A helical minibinder against a Tissierellia methyltransferase

We start with a 72-residue minibinder that lays its first and third helices across the strands and neighbouring loops of its target, 3-demethylubiquinone-9 3-methyltransferase from Tissierellia. The structures and binding effects here are model predictions, and experiments might show something different.

The target: MTQMLEVFVEFDGNAKDAFAFYREVFDTDAPQLMRVKDAPAEGTAGMDPEAVMYGSVAIGKTHLMGSDNFTGDYAAPRGMYLSWGSTDADEVDAVWQAFIEAGSTVEMDLGETFWSKKYGILRDPYGIGWMLSLYSPEDAQ

The starting design: MTEEERRRKERQLFEAMRELLRALFSNEDDDEYANFLYEELEKKLDPDNRDEFRRFTRVAFFLKRLWEAAQQ

Computed backbone of the complex, before any changes:
């Protein structure tokens, strides 16, 4: 494969918690997190040492990258959603429930559509919108 | 992989990232030096660290812009 798309998002000071949440929910390898305290000390005085300058987590075959916003003009993404799915119905239920327990705002309840037995849309407490789906075996090929 | 080996790889990666950030964030605006340093650092990384380091560098100039704006 000669092409690859990756995702980079900003967070409102909570990227460390967001990456920890995604790791737990999606059962990923440990995210790579470079925080302010890991960066050169020059020019980082007065910044929150736990703020994330660069984070990366692999969810399936895609990397979600991100940082906290340091400029004071943070705005949550609008009109953009990450689409995730699994062929394991129990995994879809568990992931949905984990997002709900984290305090996500539901935009479409997890339920049956004409093409999937489980499909739902929510916005997580870290500002990211998600479509969560049960895939068919054909979708996974 | 042992815990000791995981920690060694993590330190290796963070050191490379830190050195590149130092070059990018210096008072000297010398992106040619940063590019040279990137190439030298990448060569020395374990293979799986190279992938993450390359991923980091694709966004490194965006991170530089955030850092510069935060200094205002």
């Amino acid at each position: 494969m000669t092409q690859m798309l990756e995702v980079f998002v900003e967070f409102d000071g909570n990227a460390k918690d967001a990456f920890a949440f995604y790791r737990e929910v999606f059962d990923t390898d440990a995210p790579q997190l470079m925080r302010v305290k890991d960066a050169p000390a020059e020019g980082t005085a007065g910044m929150d040492p736990e703020a994330v300058m660069y984070g990366s987590v692999a969810i399936g075959k895609t990397h979600l990258m991100g940082s906290d916003n340091f400029t004071g003009d943070y705005a949550a993404p609008r009109g953009m959603y990450l689409s995730w799915g699994s062929t394991d119905a129990d995994e879809v239920d568990a992931v949905w429930q984990a997002f709900i327990e984290a305090g996500s705002t539901v935009e479409m309840d997890l339920g049956e559509t004409f093409w999937s037995k489980k499909y739902g849309i929510l916005r997580d407490p870290y500002g990211i919108g998600w479509m969560l789906s049960l895939y068919s075996p054909e979708d996974a090929q | 992989m042992t815990e000791e080996e995981r920690r060694r790889k993590e330190r290796q990666l963070f050191e490379a990232m830190r050195e590149l950030l130092r070059a990018l964030f210096s008072n000297e605006d010398d992106d040619e030096y940063a590019n040279f340093l990137y190439e030298e650092l990448e060569k020395k990384l374990d293979p799986d660290n190279r992938d993450e380091f390359r991923r980091f560098t694709r966004v490194a100039f965006f991170l530089k812009r955030l850092w510069e704006a935060a200094q205002q």

The binder's first helix covers the target's Met34, Asp38 and Pro40. Its third helix crosses the target's Phe8, Tyr54 and Met65, with two arginines reaching to Glu6. Each step alters the best design so far, which we call the parent sequence, and is judged against it.

Step 1. We change phenylalanine 56 to methionine, in the third helix, and the design ranks worse. The binder's Phe56 rests against the target's Tyr54, whereas the variant cannot be placed reliably. A rigid phenyl ring may suit that aromatic neighbour better than a flexible chain does. We keep the parent sequence.

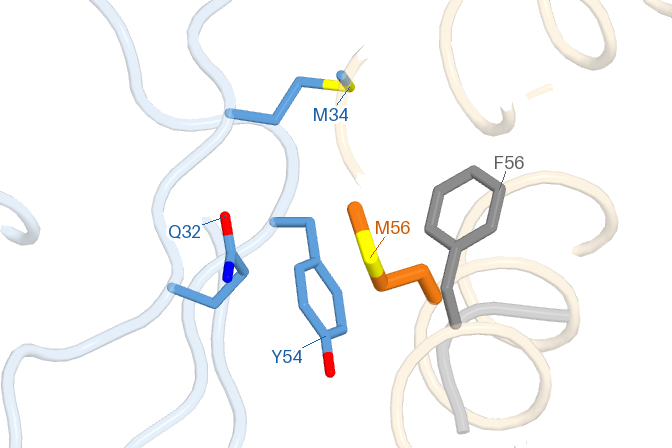
Phenylalanine 56 to methionine, with the old side chain in gray, the new one in orange, and the target's Gln32, Met34 and Tyr54 in blue. The close-ups each come from a single predicted structure, whose polar contacts are dashed; the text goes by what most predictions agree on, which may be fewer bonds.

Step 2. With arginine 18 to asparagine, in the first helix, predicted affinity is far lower. The arginine lies along the target's Met34 and Pro40 and hydrogen-bonds to the backbone of Asp38. Asparagine is probably too short to do both jobs, though the variant's pose is too uncertain to confirm this. Arginine stays.

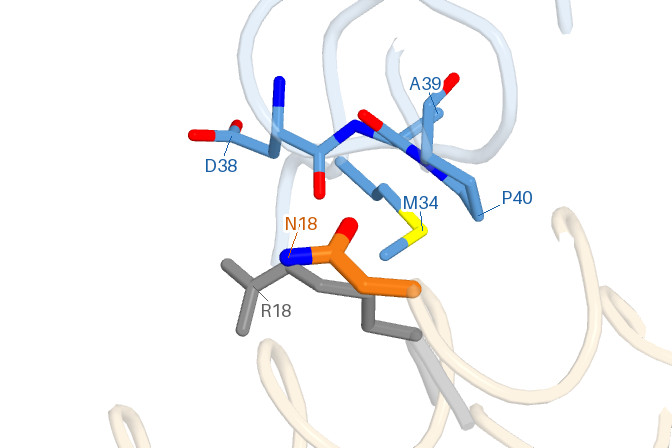
Arginine 18 to asparagine, with the variant laid onto the earlier design's pose beside the target's Met34, Asp38, Ala39 and Pro40.

Step 3. Leucine 13 to serine comes with arginine 55 to tryptophan, and the pair ranks far worse. The binder's Leu13 only grazes the target's Gln32, but its Arg55 forms a salt bridge with the target's Glu6, hydrogen-bonds to His63 and leans on Met65. Losing that charged network is a plausible cause, but with two substitutions and no dependable pose we cannot divide the blame. Both are dropped.

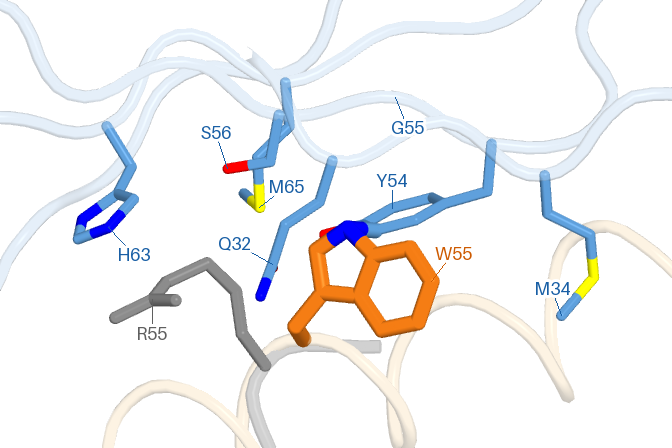
Arginine 55 to tryptophan, near the target's Tyr54, Ser56, His63 and Met65.

Step 4. We combine leucine 13 to lysine with phenylalanine 56 to tyrosine, and the predicted effect is strongly negative. One introduces a charge near the target's Gln32, and the other adds a hydroxyl to the ring that meets Tyr54. Either polar group might be costly to bury, but no trustworthy pose emerges to tell us. The parent sequence stands.

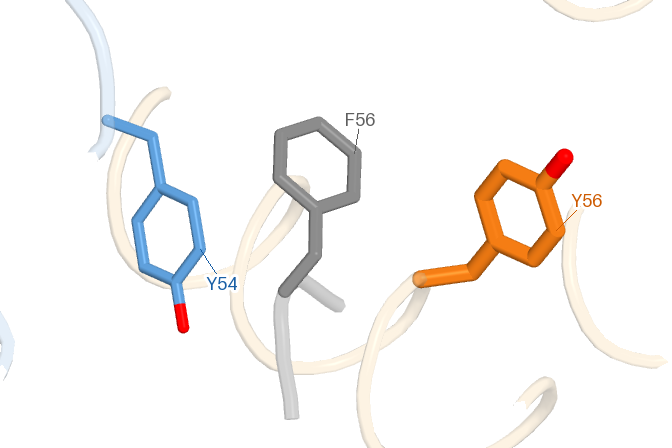
Phenylalanine 56 to tyrosine, beside the target's Tyr54.

Step 5. Leucine 63 to phenylalanine, in the third helix, leaves predicted affinity about the same. The leucine sits against the target's Ser67, while the ring reaches Phe8, Met53 and Tyr54 instead. The binder's Phe25 also picks up the target's Pro40. The added nonpolar contact brings no clear benefit, so leucine remains.

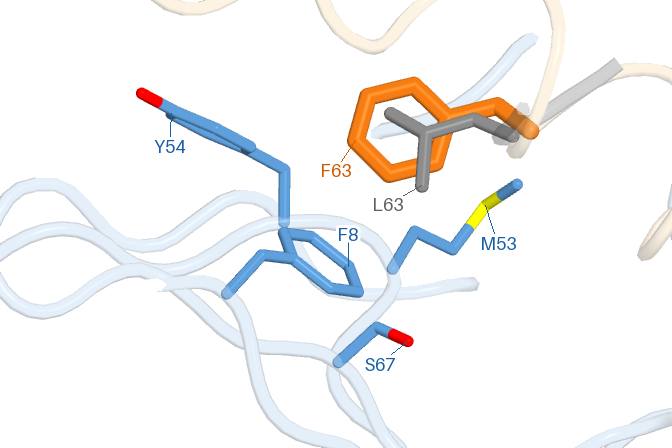
Leucine 63 to phenylalanine, among the target's Phe8, Met53, Tyr54 and Ser67.

Step 6. We change leucine 66 to lysine, and the design is predicted to bind much more tightly. Near the end of the third helix, the leucine only brushes the target's Glu10 and Thr71. Lysine rests on Thr71 and forms salt bridges with the target's Glu10 and Asp73. Matching that acidic pair with a positive charge probably explains the gain, which comes even though the binder's Phe25 leaves the target's Met53. This becomes the parent sequence.

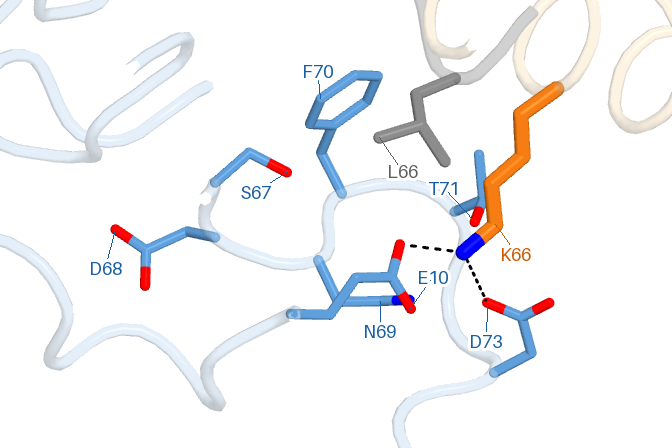
Leucine 66 to lysine, with target residues including Glu10, Thr71 and Asp73.

Step 7. Phenylalanine 14 to alanine, together with lysine 66 to leucine, ranks worse. In the first helix, the phenylalanine covers the target's Met34 and Asp38, while alanine scarcely reaches Met34. The leucine keeps contact with the target's Thr71 but cannot form either salt bridge. The previous step suggests that the lost charge matters, and the alanine's share is unclear. We keep neither.

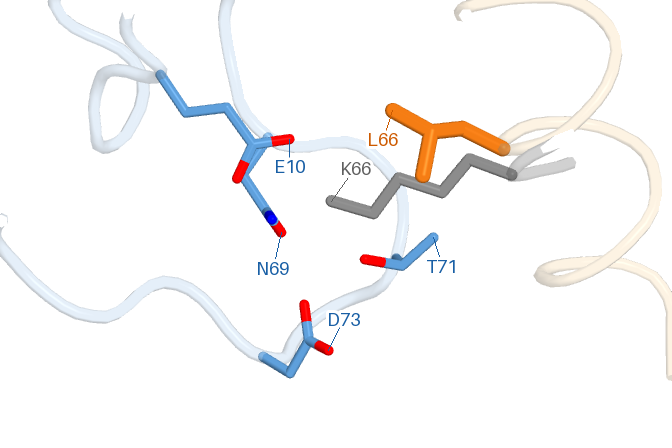
Lysine 66 to leucine, near the target's Glu10, Asn69, Thr71 and Asp73.

Step 8. For arginine 22 to leucine with leucine 63 to glutamate, the predicted effect is roughly neutral. The binder's Leu22 lies on the target's Pro40 as the arginine does, and its Glu63 trades packing against the target's Ser67 for a hydrogen bond. Both positions seem tolerant, although opposing effects could be cancelling. The parent sequence is unchanged.

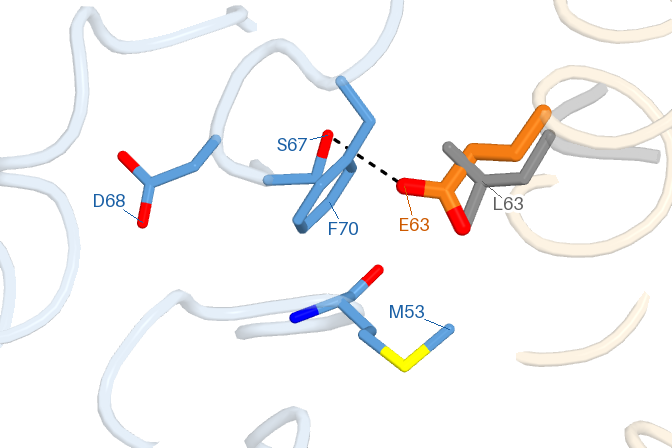
Leucine 63 to glutamate, near the target's Met53, Ser67, Asp68 and Phe70.

Step 9. We pair glutamate 52 to histidine with phenylalanine 56 to methionine, and predicted affinity is lower. From the third helix, the glutamate hydrogen-bonds to the target's Tyr54 and Ser56, while histidine keeps only the contact with Gln32. The methionine touches the target's Met34 and Tyr54, but a backbone hydrogen bond with Tyr54 disappears. A carboxylate probably suits the two target hydroxyls better, though the methionine also ranks worse alone in step 1. Both are set aside.

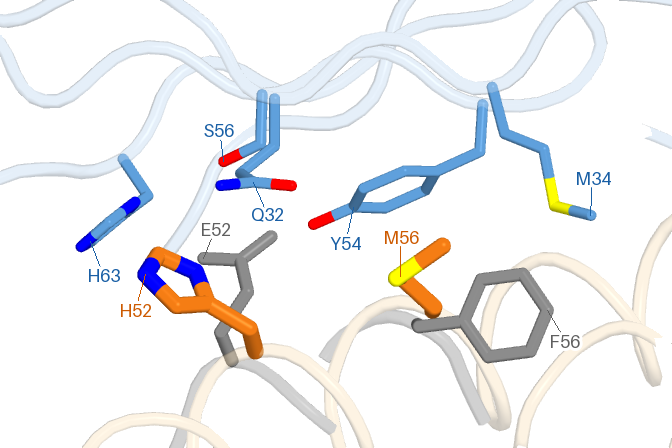
Glutamate 52 to histidine and phenylalanine 56 to methionine, with the target's Gln32, Met34, Tyr54 and Ser56.

Step 10. Phenylalanine 14 to leucine ranks about the same. Leucine covers the target's Met34 and Asp38 just as the ring does, and nearby binder residues gain some contact, including Leu13 with the target's Gln32. This position apparently does not need an aromatic side chain, but we stay with the parent sequence.

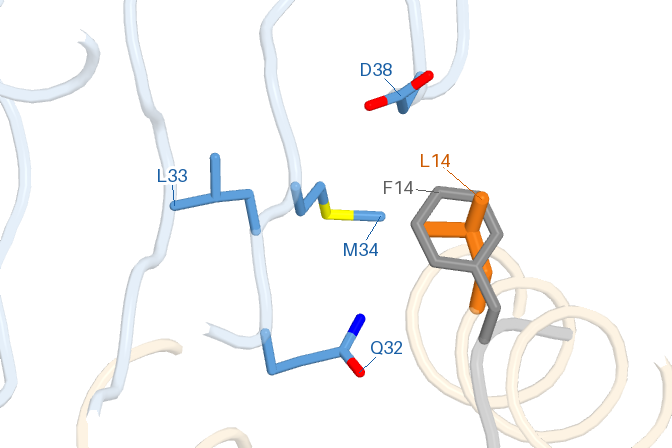
Phenylalanine 14 to leucine, beside the target's Gln32, Leu33, Met34 and Asp38.

Step 11. With arginine 22 to histidine and arginine 55 to histidine, the design is predicted to bind much more weakly. The binder's His22 stays on the target's Pro40 and adds a hydrogen bond to the Asp38 backbone. Its His55 hydrogen-bonds to the target's Glu6, but the salt bridge and the contacts with the target's His63 are gone. A shorter, mostly neutral side chain at 55 is the likelier culprit, though it is not tested alone. Both arginines stay.

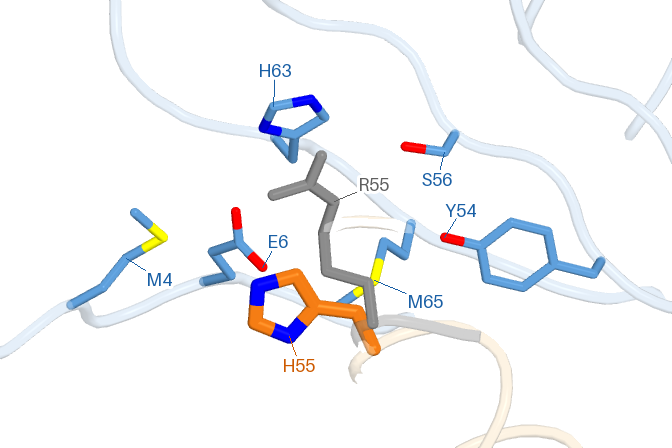
Arginine 55 to histidine, with target residues including Glu6, His63 and Met65.

Step 12. Leucine 63 to glutamine and lysine 66 to phenylalanine together have a negative predicted effect. Glutamine hydrogen-bonds to the target's Ser67. The ring lies on the target's Thr71 but leaves Glu10 and Asp73 without their positive partner, and the binder's Glu52 loses its hydrogen bond to the target's Ser56. Nonpolar bulk seems a poor replacement for charge at 66, although the glutamine may contribute. Neither goes forward.

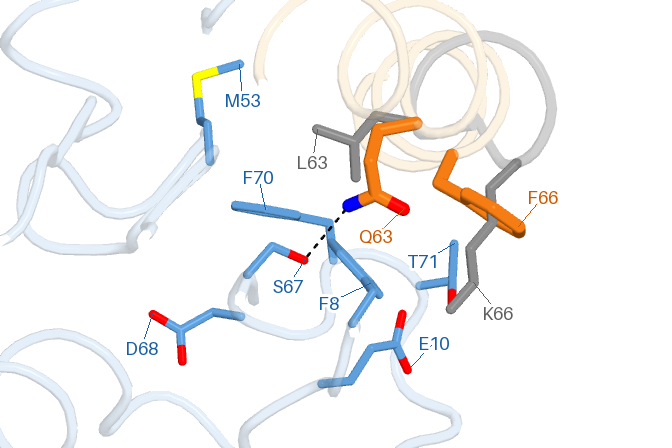
Leucine 63 to glutamine and lysine 66 to phenylalanine, near the target's Phe8, Glu10, Ser67 and Thr71.

Step 13. We change phenylalanine 25 to aspartate, in the first helix, and the design ranks worse. Both side chains only skim the target's Glu42, so direct contact explains little. Repulsion between the two acids is possible, and further along the helix the binder's Phe14 and Met17 lose the target's Met34 and Gln32, respectively. Phenylalanine remains.

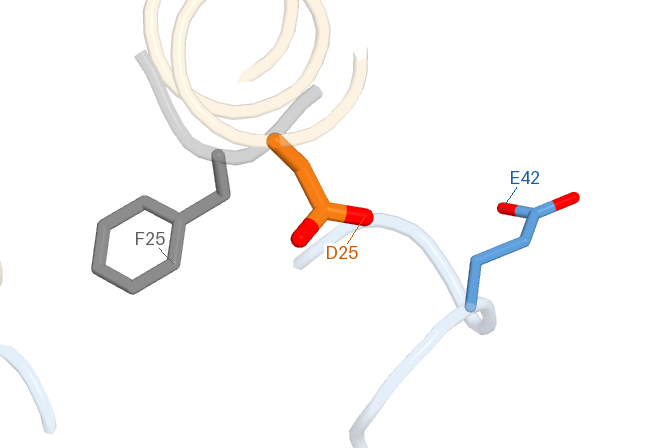
Phenylalanine 25 to aspartate, beside the target's Glu42.

Step 14. Methionine 17 to leucine, combined with leucine 63 to glutamine, gives lower predicted affinity. From the first helix, the methionine spans the target's Gln32, Met34 and Tyr54, while the shorter, branched leucine reaches only Met34. Glutamine again hydrogen-bonds to the target's Ser67. Lost reach is a reasonable explanation, but both designs containing this glutamine rank worse, so we cannot rule it out. We drop the pair.

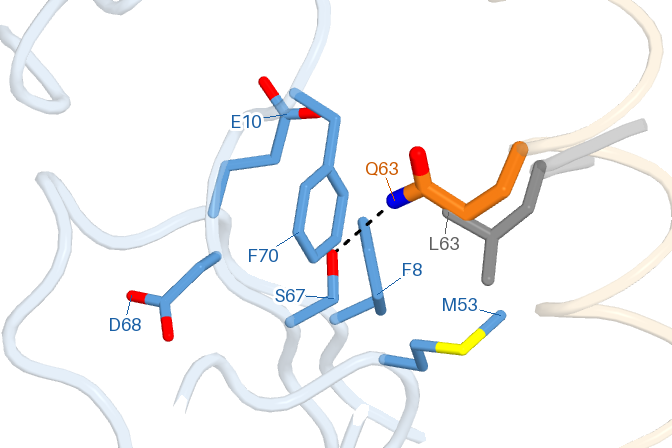
Leucine 63 to glutamine, among target residues including Phe8, Met53 and Ser67.

Step 15. We pair asparagine 35 to leucine with lysine 44 to valine, and the design ranks better. Both sit in the second helix, with no lasting target contact before or after, so their own contacts do not explain the result. Elsewhere, the binder's Phe25 gains the target's Gly43 and Met53, its Phe56 gains the target's Met34, and its Leu21 leaves the target's Pro40. The helices may be settling together differently. Both substitutions enter the parent sequence.

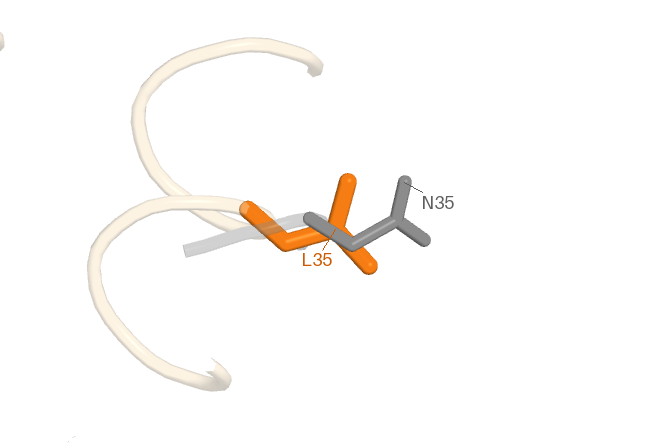
Asparagine 35 to leucine, with no target residue near enough to be drawn.

Step 16. Phenylalanine 62 to tyrosine, in the third helix, leaves predicted affinity essentially level. The ring stays against the target's Phe8, and the new hydroxyl hydrogen-bonds to Glu10. That bond may only repay the cost of taking both groups out of water. We keep the parent sequence.

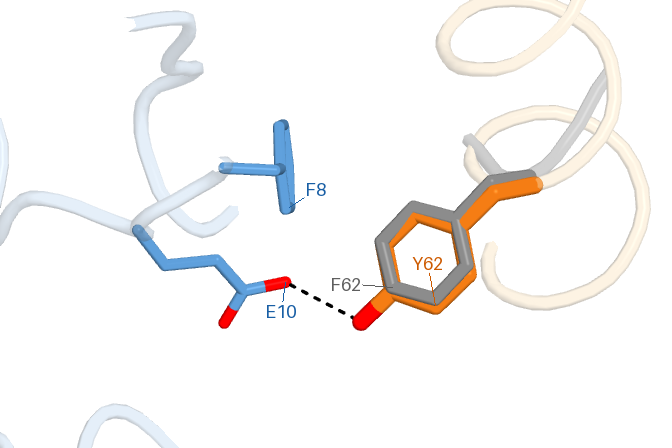
Phenylalanine 62 to tyrosine, beside the target's Phe8 and Glu10.

Step 17. With phenylalanine 14 to methionine and phenylalanine 62 to tyrosine, predicted affinity is higher. Methionine keeps the contacts with the target's Met34 and Asp38, while tyrosine lies against Phe8 and Glu10 and hydrogen-bonds to the latter. The binder's Arg18 adds a hydrogen bond to the target's Ala39 backbone, its Leu21 regains the target's Pro40, and its Phe25 leaves the target's Gly43 and Met53. Since the tyrosine alone changes little, the flexible methionine probably helps, by itself or in concert with it. We keep both.

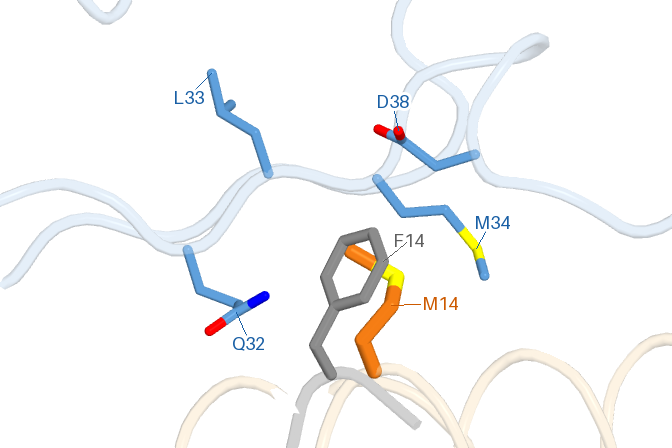
Phenylalanine 14 to methionine, near the target's Gln32, Leu33, Met34 and Asp38.

This design is the best overall and ranks far better than the start, with a confidently modelled interface. Its new residues are Met14, Leu35, Val44, Tyr62 and Lys66.

The final design: MTEEERRRKERQLMEAMRELLRALFSNEDDDEYALFLYEELEKVLDPDNRDEFRRFTRVAFYLKRKWEAAQQ

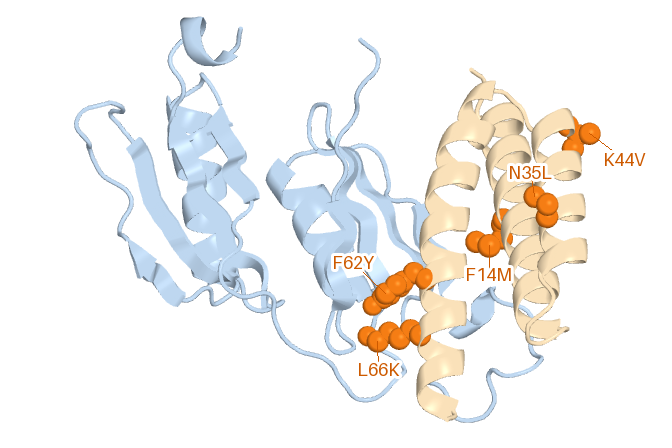
The whole final complex, with the target in pale blue, the binder in pale orange, and the side chains that differ from the start as orange spheres.

So what does this target want from a binder? The predictions favor a nonpolar centre, with the binder's Met17, Leu21, Phe56 and Val59 covering the target's Phe8, Met34, Pro40, Met53 and Tyr54. Beside it they favor a sizeable nonpolar side chain at binder position 14, with methionine doing best when paired with tyrosine at 62.

Around that centre, they favor long, positive side chains facing the target's acids. The clearest case is the binder's Lys66 between the target's Glu10 and Asp73, and its Arg55 appears to play a similar part at the target's Glu6. They also favor keeping the binder's Arg18, which reaches the target's backbone, and probably its Glu52, which accepts hydrogen bonds from the target's Tyr54 and Ser56. Away from the interface, the binder's Leu35 and Val44 are favored as a pair.

The predictions argue against removing those charges, shortening the side chain at binder position 18, placing an acid at 25 or exchanging the ring at 56 for methionine. And as position 63 shows, extra contacts alone need not raise predicted affinity.